Scientist: How does a nanobody grip a surface where exposed hydrophobic side chains lie among arginines and lysines? That is the problem posed by this site on the ribonuclease P protein component from Pseudomonadota.

The target sequence is: MSNHFGRHKRLLSASDYRVVFSGASLRAGQNEFLLLARSNNCGHHRLGLAVAKKHVRHATQRNRIKRGAREAFRHLPDSEPGLDIIFLTRPGAAKTSNDVYTRDLPRQLQRLCSKAAVQADTPS

The starting nanobody is: QVQLQESGGGLVQAGSSLRLACAATGSTFDIISMGWYRQAPGKQRGMVAIIYKSGFTEYADSVKGRFTISRDNAKNTVYLQMNSLKPEDTATYYCHASTLRKVGGDWEIYGYWGQGTQVTVSS

This is the structural model for those sequences.
């Protein structure tokens, strides 16, 4: 129960996604994916997925990417500030390497949280 | 449906500048990014510049410092200022818009393309 990736940790509505796309102040990523994020007031991180069909044409591969991204997020420790994060695919997403989702994505998620902490503490 | 119309292409000498424009019409509310791709004869279409709704930008390494993408949100129009043009920049330039849509309980990105505008840079 406490270890589940529940609905409260997901971006669910169009409005949730639009708020991040319009107001993101943080990004991280590499050739396969982009992370866009903004601080939230939820006390925990939330994840939304946006996988581009033009980058990954086969539905089975898109589902594998979504599962990999969710698994990487599930292992992300809570931190302050809580972030609303969108995972987007890039043209390199057609790669079959599992290291992208098991090694690189967790590193980039942690980097994103570190950037958020610095941004929140940095005077203007 | 999103329709994209490019303008501003042409024939110029190396070292010159051009400004491309792309106007989006139709169902523009769900656009999350717009940008420019280019394709030279015999080559694959490659990214040149992208601007996201939040204001973040991306550039191909080959154009960094020379090209600038900008956006007029009120007009749903993006611009590509191309300075210090080189013969290697010769290509058809295509506008692209990414939209967010919900399909089968999941969010997906769909893209739309313009017809393209020719940029030719002579030495």

Colleague: It has to cover nonpolar patches while accommodating the charges around them. Every structure and outcome here is a computed estimate, and none is a measurement. Residues are numbered sequentially along each chain, not by an antibody scheme. Each variant is built on, and compared with, the best design so far, the incumbent.

Scientist: What does G111D do in the binder's CDR3?

Colleague: It is predicted to be beneficial, and becomes the incumbent. Gly111 has no lasting target contact, whereas Asp111 lies against target Lys54 and forms a salt bridge. That charge pair presumably outweighs the hydrogen bond that binder His96 loses to the same lysine.

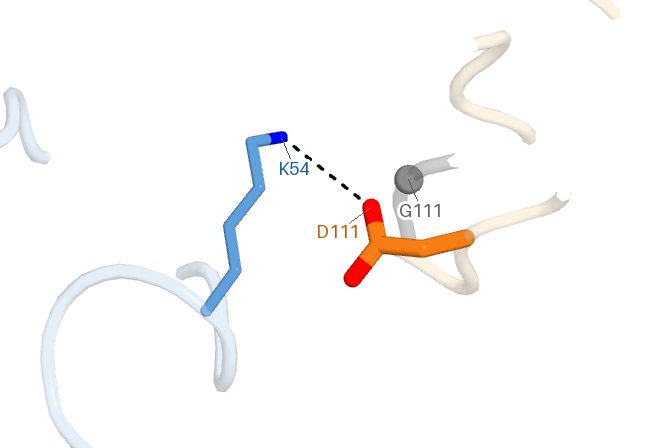
G111D beside target Lys54, with the old side chain gray, the new one orange and target residues blue. In every panel, a dashed line is a polar contact in that particular model; the text counts only contacts that most of the models share.

Scientist: How about S54Q in CDR2 with I109V in CDR3?

Colleague: The pair is predicted to be neutral, so the incumbent stays. Binder Ser54 touches target Ala24 and makes a backbone hydrogen bond with Phe21; Gln54 only grazes Phe21 and Leu36. Val109 adds target Val51 and Ala52 to the isoleucine's contact with Ala50. The pose shifts, and gains and losses may cancel.

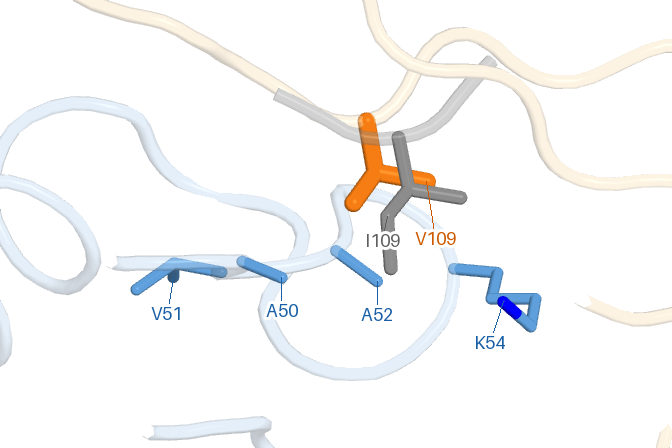
I109V with target Ala50, Val51, Ala52 and Lys54.

Scientist: And E58K in CDR2?

Colleague: That edit is predicted to be strongly deleterious. Binder Glu58 forms a salt bridge with target Arg90, and with lysine there the complex cannot be placed reliably. The likely cause is that attraction becomes repulsion.

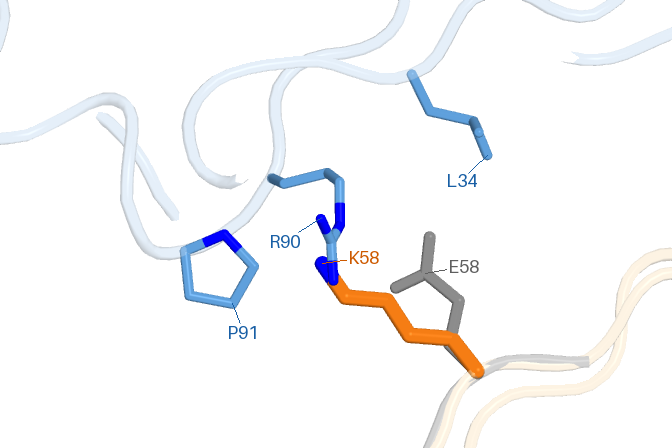
E58K laid onto the earlier design's pose, near target Leu34, Arg90 and Pro91.

Scientist: What about Y52A in CDR2 together with D111L?

Colleague: This variant is predicted to be strongly deleterious, and its binding geometry is uncertain. Alanine removes the binder ring resting on target Leu34, while leucine removes the charge paired with target Lys54. Either loss, or both, could be responsible.

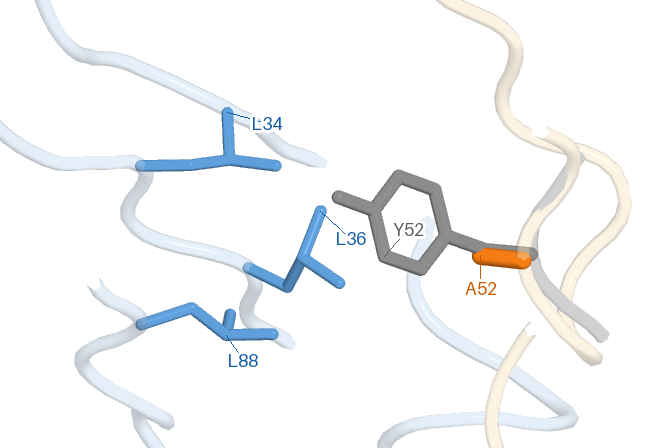
Y52A laid onto the earlier design's pose, near target Leu34, Leu36 and Leu88.

Scientist: What happens with Y52W?

Colleague: The edit is predicted to be beneficial and is carried forward. Binder Tyr52 touches target Leu34, while Trp52 spans Leu34 and Leu36, so the broader ring plausibly covers this hydrophobic strand surface better. Binder Glu108 also gains a salt bridge with target Lys53.

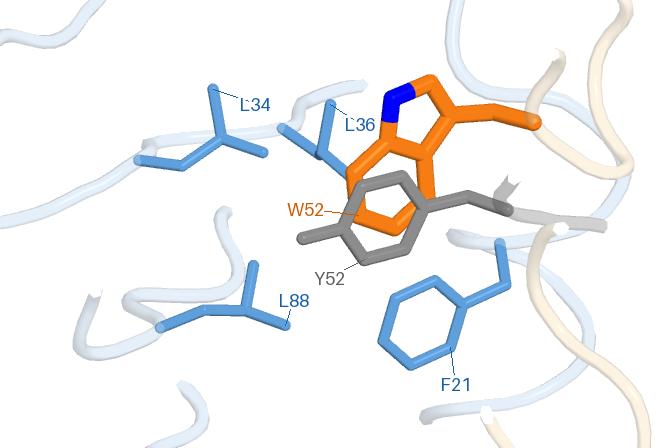
Y52W with target Phe21, Leu34, Leu36 and Leu88.

Scientist: Suppose the binder's CDR2 takes K53I and S54A.

Colleague: Together they are predicted to be deleterious. Ile53 adds target Phe21 to the lysine's contact with Ser22, and Ala54 keeps the backbone bond to Phe21 but leaves Ala24. Nearby, binder Trp52 loses target Leu36, Phe56 loses Leu26, and Thr57 loses its hydrogen bond to Arg27. The loop seems less well seated, though neither edit can be singled out.

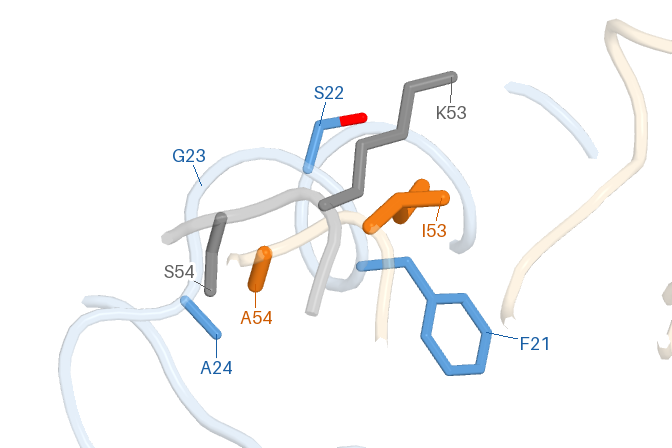
S54A and K53I with target Phe21, Ser22, Gly23 and Ala24.

Scientist: And W52Y with K53T?

Colleague: This pair is predicted to be deleterious. Binder Tyr52 still reaches both target leucines, and Thr53 trades the lysine's contact with target Ser22 for a hydrogen bond to the Phe21 backbone. Binder Glu108 loses its salt bridge. Undoing the earlier tryptophan edit may account for the decline, leaving threonine's effect unclear.

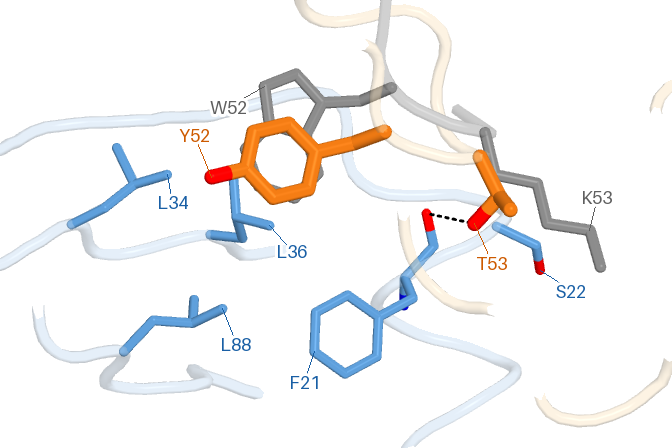
W52Y and K53T with target Phe21, Ser22, Leu34, Leu36 and Leu88.

Scientist: How does I32L in CDR1 fare alongside D111T?

Colleague: The combination is predicted to be deleterious. Binder Leu32 meets target Phe21 just as isoleucine does, but Thr111 only brushes target Lys54 and cannot form aspartate's salt bridge. The bridge from binder Glu108 goes too. Lost charge pairing is a plausible cause, although the leucine may contribute.

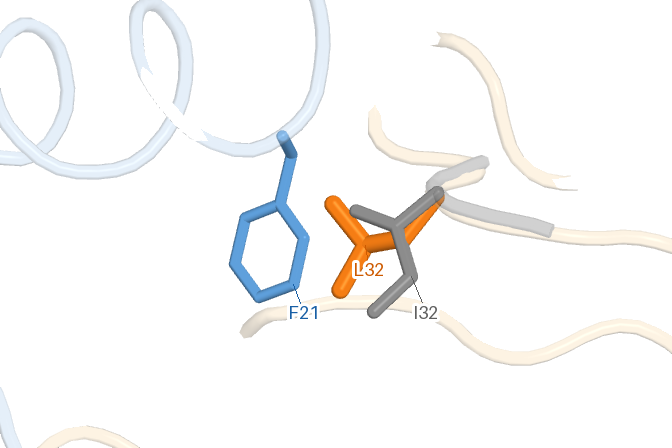
I32L beside target Phe21.

Scientist: What does T57D do in CDR2?

Colleague: It is predicted to be neutral, and the incumbent stands. Binder residue 57 hydrogen-bonds to target Arg27 through its backbone, which either amino acid can supply. Binder Glu108 again loses its bridge to target Lys53, suggesting that this pairing counts for little.

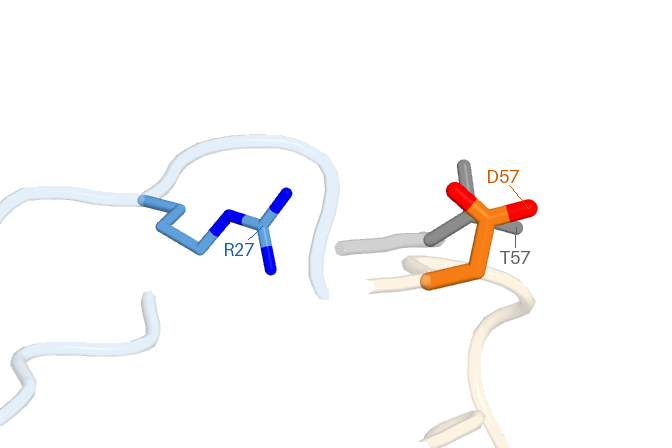
T57D beside target Arg27.

Scientist: What if CDR3 takes I109M and D111Y?

Colleague: The variant is predicted to be neutral and is not kept. Binder Ile109 sits only loosely near target Ala50, Lys54 and Leu88 here, whereas Met109 settles against Ala52 and Leu88. Tyr111 gives up the salt bridge but contacts target Ala52, Lys54 and His55, hydrogen-bonding to the histidine. These additions may compensate for the missing charge.

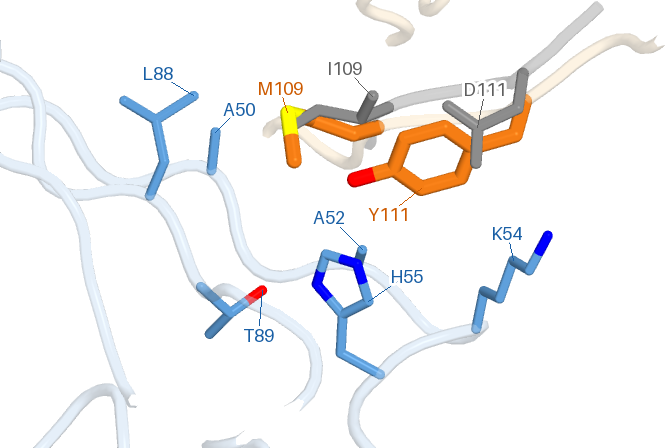
I109M and D111Y with target Ala50, Ala52, Lys54, His55, Leu88 and Thr89.

Scientist: How about F56S in CDR2?

Colleague: That is predicted to be strongly deleterious. Binder Phe56 lies across target Ala24, Ser25, Leu26, Arg27 and Leu36, and serine retains only Ser25. The pose moves, and despite some new contacts, binder Phe29 leaves target Arg18, Trp52 leaves Leu34, and Ser54 loses its backbone bond. The ring appears to anchor the wider interface.

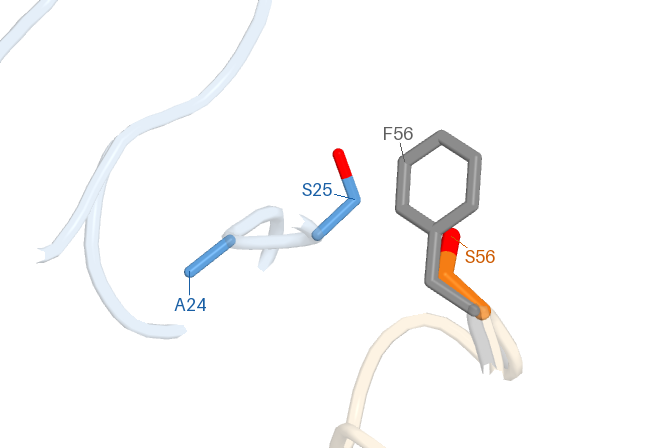
F56S near target Ala24 and Ser25, with the old binder laid onto the new pose.

Scientist: And F56T?

Colleague: Threonine is likewise predicted to be strongly deleterious, with no dependable model of the complex. Its extra methyl group over serine probably cannot replace the broad face that phenylalanine lays along the target strand.

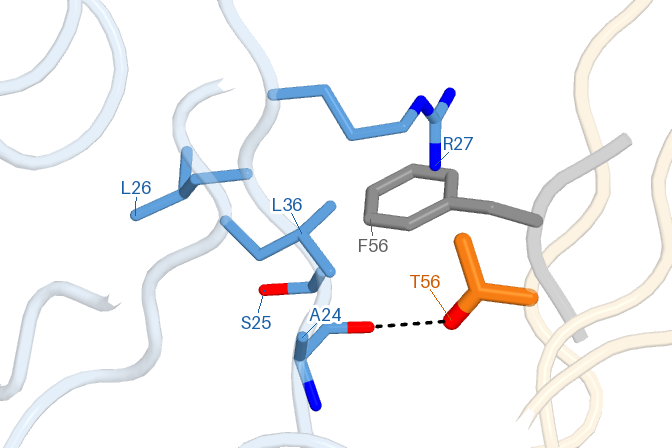
F56T with target Ala24, Ser25, Leu26, Arg27 and Leu36.

Scientist: What comes of S54R?

Colleague: It is predicted to be strongly deleterious, and the binder's placement becomes uncertain. Binder Ser54 sits close to target Ala24, its backbone bonded to that of Phe21. Arginine may be too bulky there, or its charge may be unwelcome on a basic target. The glutamine variant's neutral outcome cautions against blaming size alone.

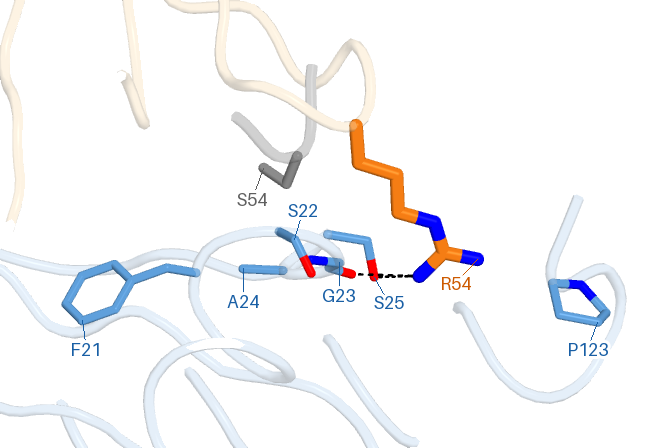
S54R with target Phe21, Ser22, Gly23, Ala24 and Ser25.

Scientist: What about W107F in CDR3?

Colleague: This edit is predicted to be beneficial, giving a new incumbent. Binder Phe107 keeps the tryptophan's contacts with target Ser13, Ala14 and Tyr17 and adds Leu12, although binder Glu108 loses its salt bridge. The smaller ring may nestle better where the target's loop meets its helix.

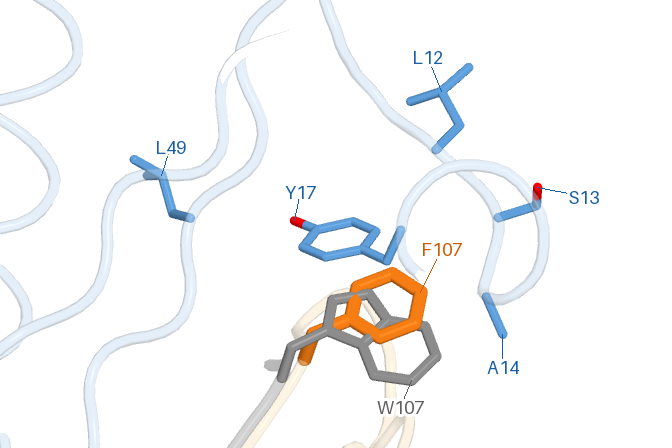
W107F with target Leu12, Ser13, Ala14, Tyr17 and Leu49.

Scientist: And S54A combined with L100I in CDR3?

Colleague: The two are predicted to be beneficial, and both are kept. Their own partners are unchanged: binder Ala54 retains target Ala24 and the Phe21 backbone bond, while Ile100 retains Tyr17 and Phe21. Elsewhere, binder Glu58 gains a salt bridge with target Arg27, Lys102 a hydrogen bond to the Leu12 backbone, and Lys53 a contact with Ser22, while Trp52 loses Phe21. A subtle reseating may explain the gain, but the credit cannot be divided.

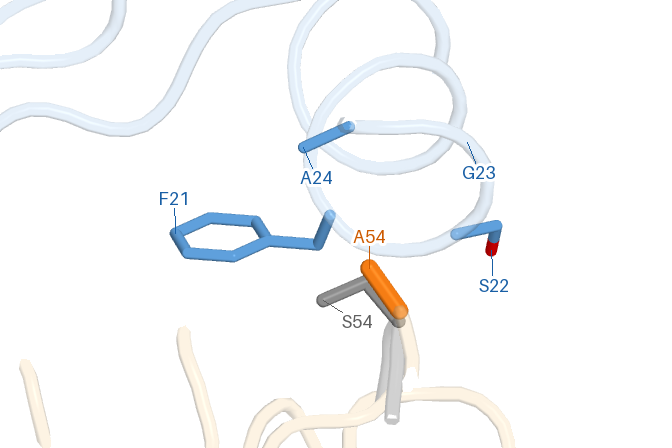
S54A with target Phe21, Ser22, Gly23 and Ala24.

Scientist: What does Y110P do in CDR3?

Colleague: It is predicted to be beneficial and joins the incumbent. Neither tyrosine nor proline keeps up a target contact, but neighboring binder Ile109 gains a backbone hydrogen bond to target Lys54. Proline restricts the backbone, so it may hold the loop in a suitable shape.

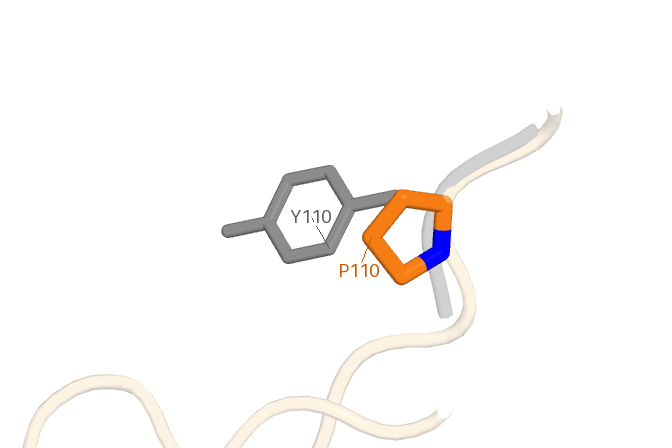
Y110P, with no target residue close enough to be drawn.

Scientist: Which design is best overall?

Colleague: The one carrying Y52W, S54A, L100I, W107F, Y110P and G111D. It is predicted to be a large improvement on the start, with a confidently modelled interface.

Its sequence is: QVQLQESGGGLVQAGSSLRLACAATGSTFDIISMGWYRQAPGKQRGMVAIIWKAGFTEYADSVKGRFTISRDNAKNTVYLQMNSLKPEDTATYYCHASTIRKVGGDFEIPDYWGQGTQVTVSS

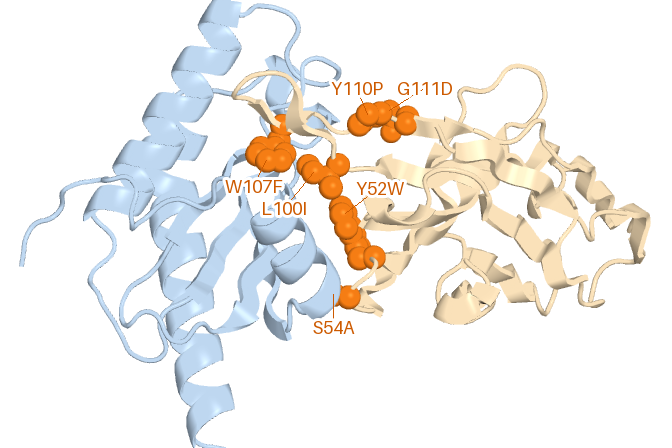
The whole final complex, with the target pale blue, the binder pale orange and side chains that differ from the start as orange spheres.

Scientist: So what does this target want from a binder?

Colleague: The predictions favor well-fitted aromatic rings, flanked by acids. In CDR2, binder Phe56 covers the target from Ala24 to Arg27, and Trp52 covers Leu34, Leu36 and Leu88. In CDR3, phenylalanine suits position 107 better than tryptophan, beside target Leu12 and Tyr17. Aliphatic binder residues fill in, with Ile32 and Ile100 against target Phe21, and Ile109 against Ala50, Ala52 and Leu88.

Among the charges, they favor binder Glu58 facing target Arg27 and Arg90, and Asp111 facing Lys54, though tyrosine at 111 is tolerated alongside Met109. Binder Asp30 and Asp106 also pair with target Arg18 and Lys66, but no variant tests them. A small residue at binder position 54 accommodates the backbone bond to target Phe21, and proline at 110 appears to help indirectly. The predictions argue most firmly against a small polar residue at binder position 56, lysine at 58 and arginine at 54.